Target, spermidine N1-acetyltransferase from Helicobacter pullorum: MPNYCGKGYAYESAKAYLDYLFNHMNARRIYAYVEDYNISSQRLCKKLGMRQEGLFKEFISFINNPDGTPLYENTMQFAILKKEWNKQSQI

Starting nanobody: QLQLVESGGGLVQAGGSMRLSCAASGTSSVGTMGWHRQAPGKQRELVARIIGDYTDYDDSVKGRFTISRDNTKNTVYLQMNSLKVEDTAVYYCAANIKTDGYSIFGGFDYWGQGTQVTVSS

Folding the sequences together gives this model.
């Protein structure tokens, strides 16, 4: 099974997608929800210039504990505004 | 509010083709649309999404599946070619209301009921 953290979210691909959204789709704000244990995705968000705007404790459950009860996970939210994105590329 | 209705699923032989359709109704302001699938015993996974002219595909379907959209009908399509038994799943249409904010990693607020696609060997 491919490693989600290292495969589909290379910096260059994510940067191109943000450029398209901000400059072609006229997006004002882009956001991401990331598991608090997913360090690679957190680093990608920070490298793109996104800021952490929240941490939502026990926000969601995707899998169960061995005893069958839900295993709840914390979720971080990162975001970036168009004005912040454009500042990164200003001359 | 959005309601999503899939159609076009069914039984197909490996190597064959199938086209799924999904019509969105309710509000006329539909944003991102996409397709997910869930095989028996597996987690639901993104297959393809479309945002304006931008398309994004799971690696397992690149070159075989094509997502397209008719904005005048608020309808998204998934053309599936060279089908494999591994493509057998319930396929879900998904969408968001149009806003000026976007999620980089995906996530959809509205979901269809799903349509079964079965690929036989």
């Amino acid at each position: 099974m491919p490693n989600y953290c290292g495969k589909g979210y290379a910096y260059e691909s994510a940067k191109a997608y943000l450029d398209y959204l901000f400059n072609h789709m006229n997006a004002r704000r882009i956001y991401a929800y990331v598991e608090d244990y997913n360090i690679s995705s957190q680093r990608l968000c920070k490298k793109l210039g996104m800021r952490q705007e929240g941490l939502f404790k026990e926000f969601i459950s995707f899998i169960n504990n061995p005893d069958g009860t839900p295993l709840y996970e914390n979720t971080m939210q990162f975001a970036i505004l168009k004005k912040e994105w454009n500042k990164q590329s200003q001359i | 509010q959005l309601q999503l209705v899939e159609s076009g699923g069914g039984l197909v032989q490996a190597g064959g083709s199938m086209r799924l359709s999904c019509a969105a109704s309710g509000t006329s302001s539909v944003g991102t649309m996409g397709w997910h699938r869930q095989a028996p015993g597996k987690q639901r996974e993104l297959v393809a999404r479309i945002i304006g002219d931008y398309t994004d595909y799971d690696d397992s379907v690149k070159g075989r599946f094509t997502i397209s959209r008719d904005n005048t009908k608020n309808t998204v399509y998934l053309q599936m070619n060279s089908l494999k038994v591994e493509d057998t799943a319930v396929y879900y249409c998904a969408a968001n209301i149009k806003t000026d904010g976007y999620s980089i990693f995906g996530g959809f607020d509205y979901w269809g009921q799903g349509t079964q696609v079965t690929v036989s060997s």

The site was a target strand, R29 to V34, beside a largely hydrophobic helical surface. The binder's CDR3 paired with that strand, using the backbones of D100, Y102 and I104, while its F105 lay against target A32, V34, L44 and C45. CDR2 covered target Y17, Y20 and M25 on a neighboring helix. Numbering is sequential along each chain, without an antibody scheme. Nothing was measured in the lab: structures were predicted, and each effect was judged from the computed interface.

## Variant 1: D53L, D100W, F105M

Together, D53L, D100W and F105M ranked lower than the start. They removed the acid paired with target R28 and the ring facing target L44 and C45. The variant could not be placed reliably, so its new contacts were unknown.

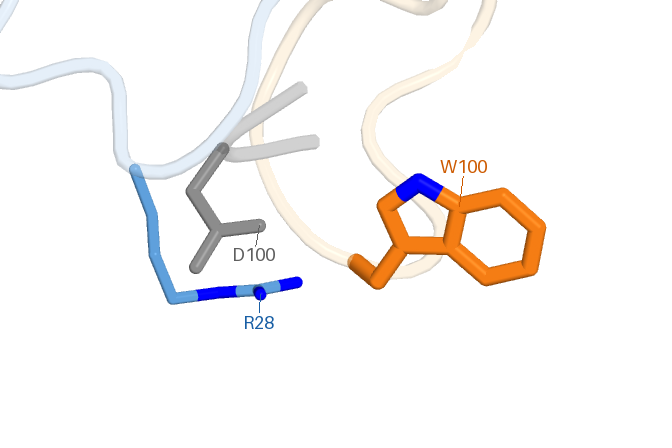
D100W near target R28, overlaid on the earlier pose, with the old side chain gray, the new one orange and the target blue. The close-ups each come from a single predicted structure, whose polar contacts are dashed; the text follows the consensus of the predictions, so the two can differ.

## Variant 2: I104L

I104L was predicted to improve binding and entered the working design. Leucine kept the backbone bond to target Y31 and the packing against Y17 and A32, but lost L18. The contacts did not explain the gain; perhaps branching farther from the backbone fitted more comfortably.

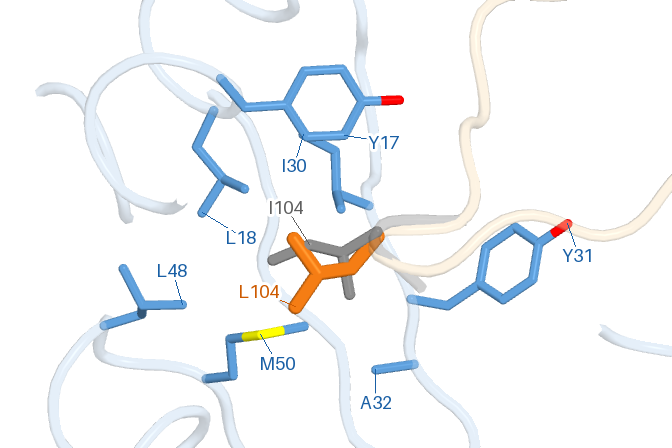
I104L among target Y17, L18, Y31 and A32.

## Variant 3: G101E, G107Q

The calculation strongly favored G101E with G107Q, and both were kept. Where the glycines had only grazed the target, E101 formed salt bridges with target R28 and R29 and leaned on Y31, while Q107 lay against target Y4 and Y33 and hydrogen-bonded to the Y33 backbone. Either or both may have helped by engaging unused surface.

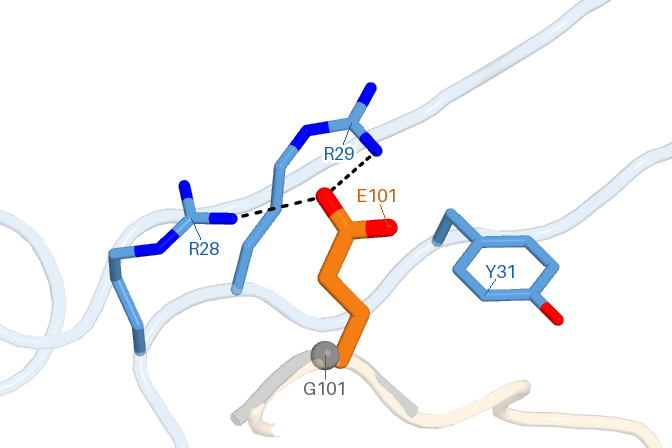
G101E beside target R28, R29 and Y31.

## Variant 4: T32V, Y54W, E101D

T32V, Y54W and E101D ranked higher and were carried forward together. V32 brushed target Y17, and W54 covered target Y17 and Y20 as tyrosine had. The shorter D101 kept the salt bridge to target R29 but not R28. Some contacts elsewhere disappeared too, leaving the gain without a clear source.

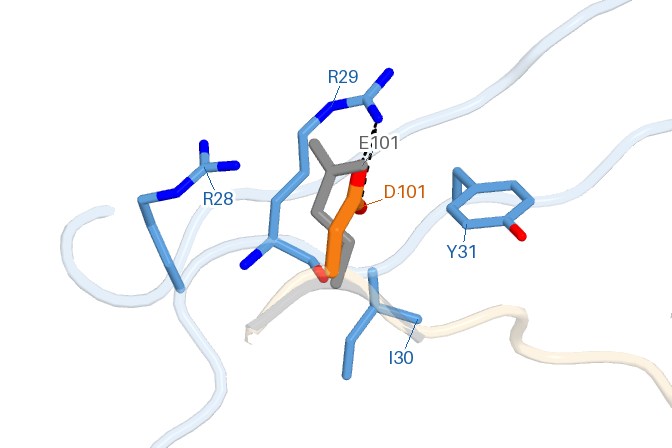
E101D with target R28 to Y31.

## Variant 5: D101N

D101N was predicted to be tolerated, but brought no gain and was not kept. A hydrogen bond replaced the salt bridge to target R29, and packing against R29 and Y31 persisted. A polar side chain apparently sufficed here, even uncharged.

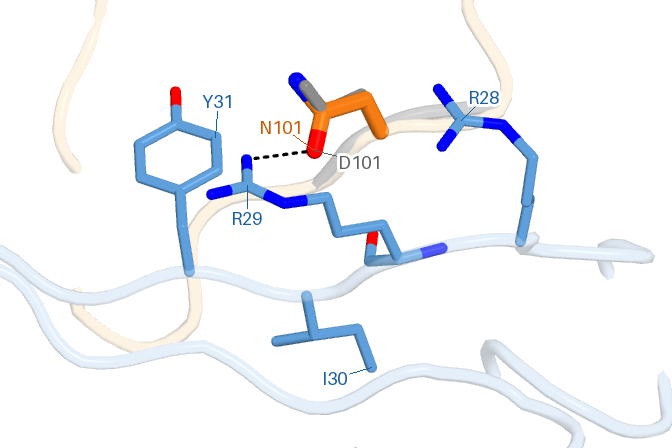
D101N next to target R29 and Y31.

## Variant 6: R49Y, D53P, F105S

With R49Y, D53P and F105S, predicted binding was much weaker. The binder shifted, and its hydrogen bonds to target Y9 and Y20 disappeared. S105 bonded to the backbone of target Y33 but fell short of L44 and C45, probably leaving that hydrophobic patch poorly covered.

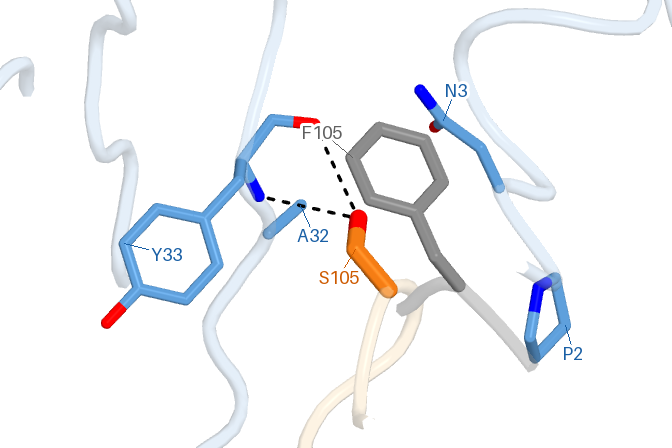
F105S near target A32 and Y33, with the old binder overlaid on the new pose.

## Variant 7: D100M

D100M left the ranking about level, and the working design stood. Methionine gave up the salt bridge to target R28, but rested against N26 and R28 and preserved the backbone pairing. Binder D101 switched its salt bridge from target R29 to R28, which may have compensated.

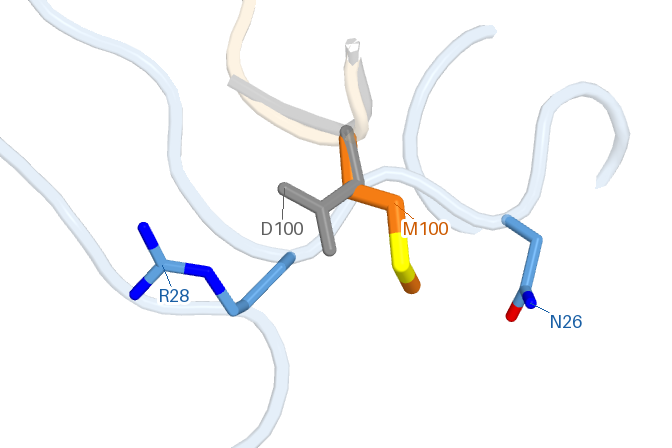
D100M beside target N26 and R28.

## Variant 8: D53E, W54Y, D100E

The combination of D53E, W54Y and D100E was predicted to be neutral and was not adopted. E53 kept the backbone hydrogen bond to target Y20, Y54 still covered target Y17 and Y20, and E100 retained both the pairing and the bridge to target R28. Similar chemistry seemingly did similar work.

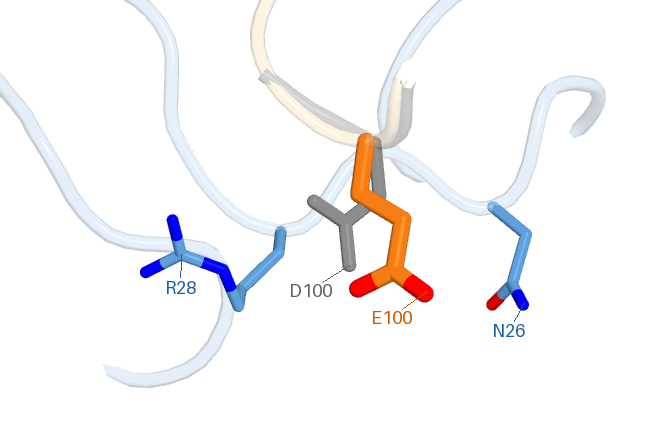
D100E with target N26 and R28.

## Variant 9: Y102W, F105W

Y102W plus F105W ranked far below the working design. Both rings touched more of the target, W102 adding target M25 and W105 reaching target Y4, C5, Y9 and S41. W105 also bonded to the backbone of target Y33, while binder Q107 lost its bond there. The extra bulk may have disturbed the loop's fit.

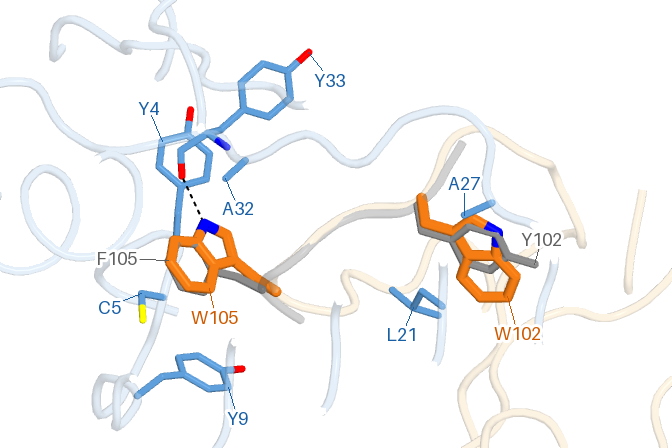
F105W and Y102W amid target Y4, Y9, L21, A27 and Y33.

## Variant 10: R49F, Y102A, L104I

R49F, Y102A and L104I were predicted to be severely damaging. F49 lost the hydrogen bond to target Y9. A102 maintained the strand pairing but no longer reached target L21 and A27, suggesting that backbone bonds alone were insufficient. I104 added contacts, yet reversed a previously favored change.

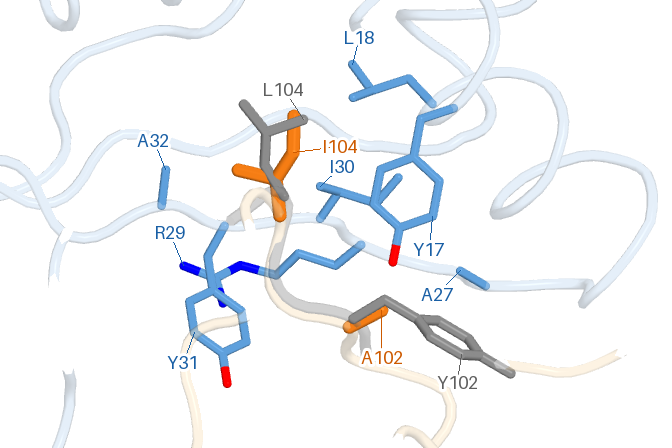
L104I and Y102A near target Y17, L18, A27 and Y31.

## Variant 11: W54Y, S103I, F105P

The calculation heavily disfavored W54Y, S103I and F105P, and gave no dependable arrangement of the complex. Proline removed the ring facing target A32, L44 and C45, and its constrained backbone might have distorted the end of the paired strand, though that was conjecture.

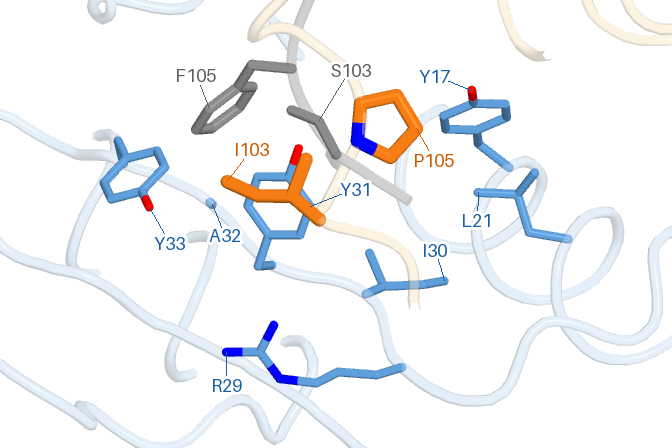
F105P and S103I overlaid on the earlier pose, alongside target R29 to Y33.

## Variant 12: G52W, S103Y, F105M

Predicted binding fell sharply with G52W, S103Y and F105M. W52 engaged target Y20 and M25, which glycine had only skimmed, but the binder moved and neighboring CDR2 residues lost contacts with that helix. Y103 stayed on target Y31, while M105 lost target L44 and C45. The new contacts apparently could not replace the old.

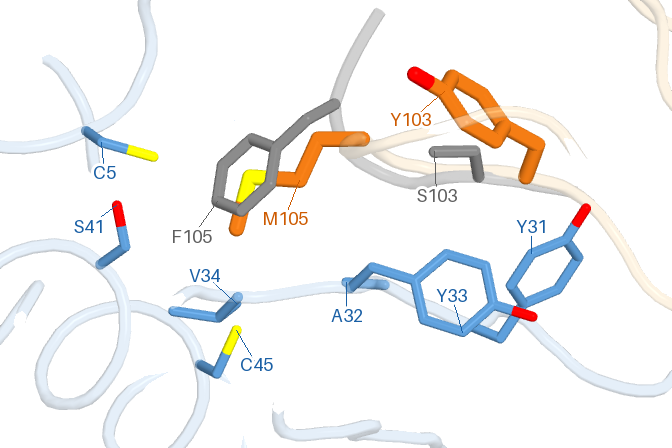
F105M and S103Y with target C5, Y31, A32, Y33 and C45.

## Variant 13: W54Y, S103D

Pairing W54Y with S103D ranked far lower. Both positions kept their partners, but binder F105 lost target C45 and binder Q107 lost its bond to target Y33. Since W54Y had been tolerated in variant 8, suspicion fell on D103, whose charge may have been costly against the ring of target Y31.

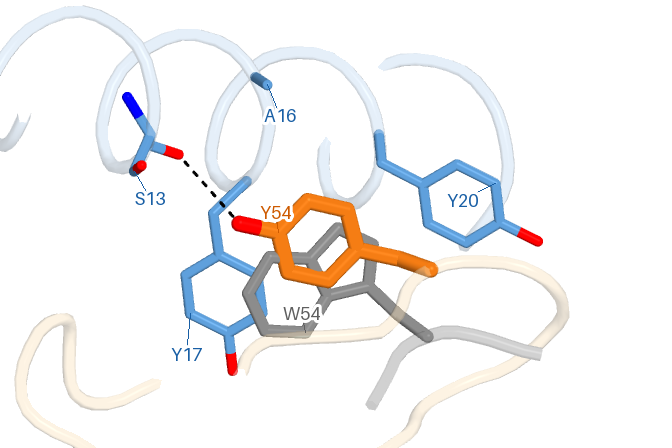
W54Y facing target S13, A16, Y17 and Y20.

## Variant 14: S28I, V32I, Q107D

S28I, V32I and Q107D were predicted to impair binding. The CDR1 positions made little or no contact before or after. D107 bonded to the backbone of target N3 but abandoned glutamine's hold on Y4 and Y33, making it the likeliest cause.

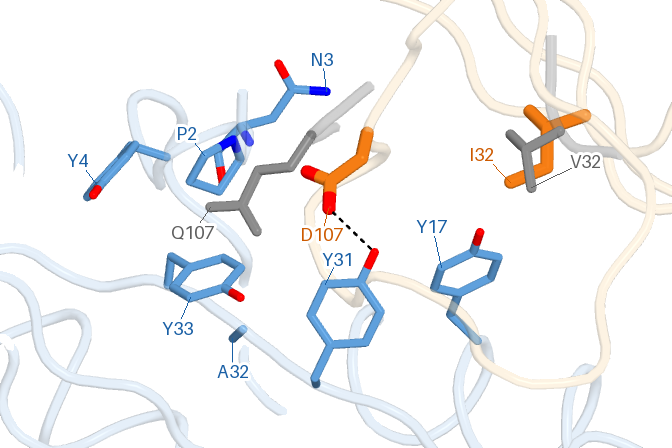
Q107D and V32I near target N3, Y4, Y17 and Y33.

## Variant 15: W54M, L104F, Q107W

The variant carrying W54M, L104F and Q107W ranked lower. M54 remained on target Y17 and Y20, and F104 extended to target residues including A14, L44 and L48. W107 also spread farther but lost the hydrogen bond to target Y33. That loss, or crowding, may have outweighed the broader packing.

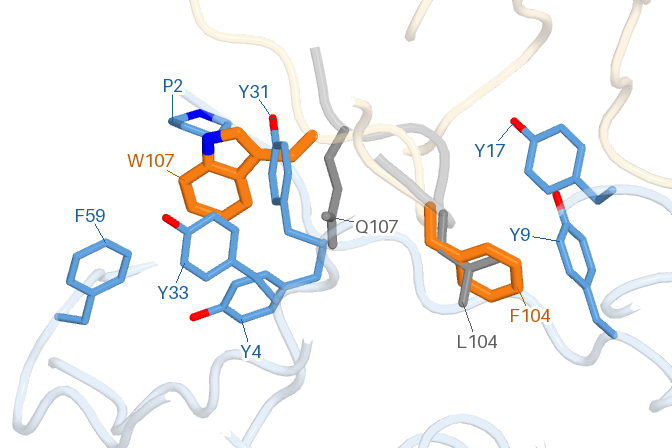
L104F and Q107W among target Y4, Y9, Y17, Y33 and F59.

## Variant 16: R49W, Y102W, F105Y

R49W, Y102W and F105Y were disfavored by the calculation. W102 reproduced tyrosine's contacts, but W49 lost the bond to target Y9, and Y105 left target L44 and C45 for C5 and Y9. Its hydroxyl may have suited the hydrophobic patch poorly. Binder Q107 also came away from target Y33.

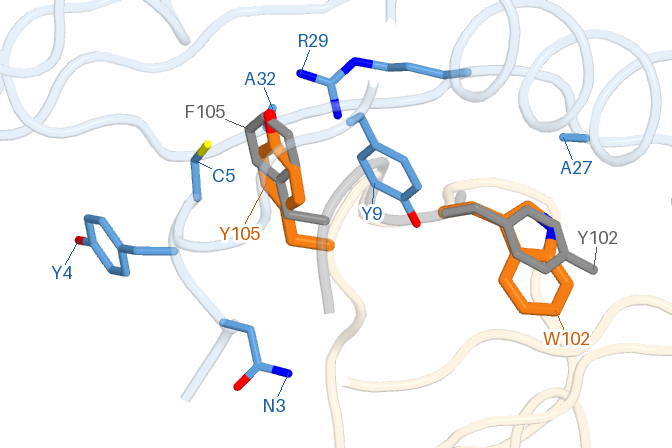
F105Y and Y102W beside target N3, C5, Y9, A27 and A32.

## Variant 17: I51D, W54Y, F108W

Much weaker binding was predicted for I51D, W54Y and F108W. D51 traded packing against target Y17 and M25 for a hydrogen bond to Y17, plausibly a poor exchange on a nonpolar surface. Y54 added a bond to target Y9, W108 merely grazed target N3, and binder Q107 lost target Y33.

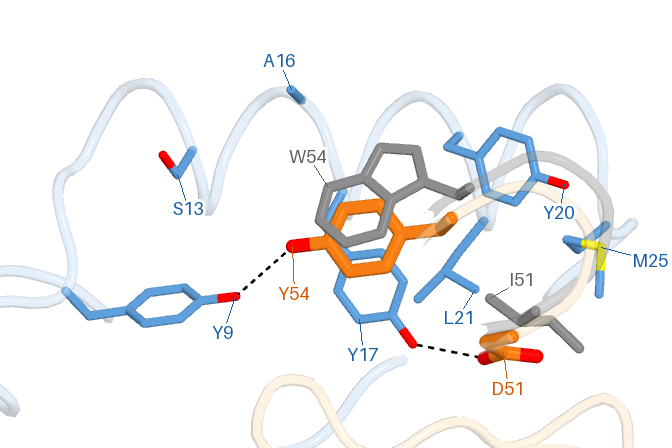
W54Y and I51D with target Y9, Y17, Y20 and M25.

## Variant 18: W54Y, Q107G

W54Y with Q107G ranked below the working design. Y54 kept its aromatic partners and gained target S13 and A16, whereas G107 made no lasting contact. Losing glutamine's interactions with target Y4 and Y33 was the more plausible cost.

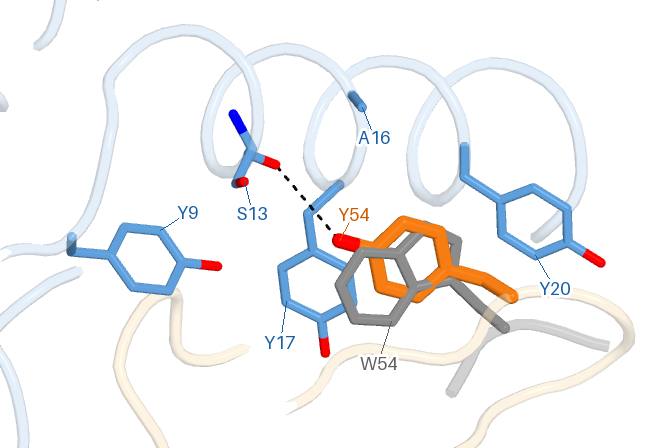
W54Y alongside target S13, A16, Y17 and Y20.

## The final design and what the target wanted

Variant 4 was the best overall. It carried T32V, Y54W, G101D, I104L and G107Q relative to the start, ranked far above it, and had a confidently predicted interface.

Final nanobody: QLQLVESGGGLVQAGGSMRLSCAASGTSSVGVMGWHRQAPGKQRELVARIIGDWTDYDDSVKGRFTISRDNTKNTVYLQMNSLKVEDTAVYYCAANIKTDDYSLFGQFDYWGQGTQVTVSS

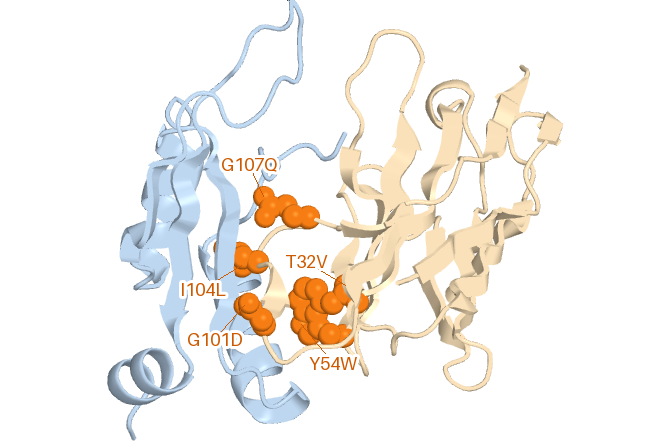
The final complex, with the target pale blue, the binder pale orange and side chains that differ from the start as orange spheres.

The predictions favored a CDR3 paired with the target strand through the backbones of binder positions 100, 102 and 104. Along that loop they preferred tyrosine at 102, a small neutral serine at 103, leucine at 104, phenylalanine at 105 against target L44 and C45, and glutamine at 107 reaching target Y4 and Y33. Binder position 101 accepted aspartate or asparagine facing target R29, and 100 tolerated either acid or methionine.

In CDR2, the favored arrangement had R49 bonding to target Y9, a hydrophobic I51 against target Y17 and M25, and an aromatic residue at 54 over target Y17 and Y20.

The calculation disfavored variants that put an acid at binder position 51 or 103, shortened 102 or 107, replaced R49 or F105, or loaded CDR3 with larger rings, even when these touched more of the target. Those changes all came in combinations, so the blame on any one of them remained an inference.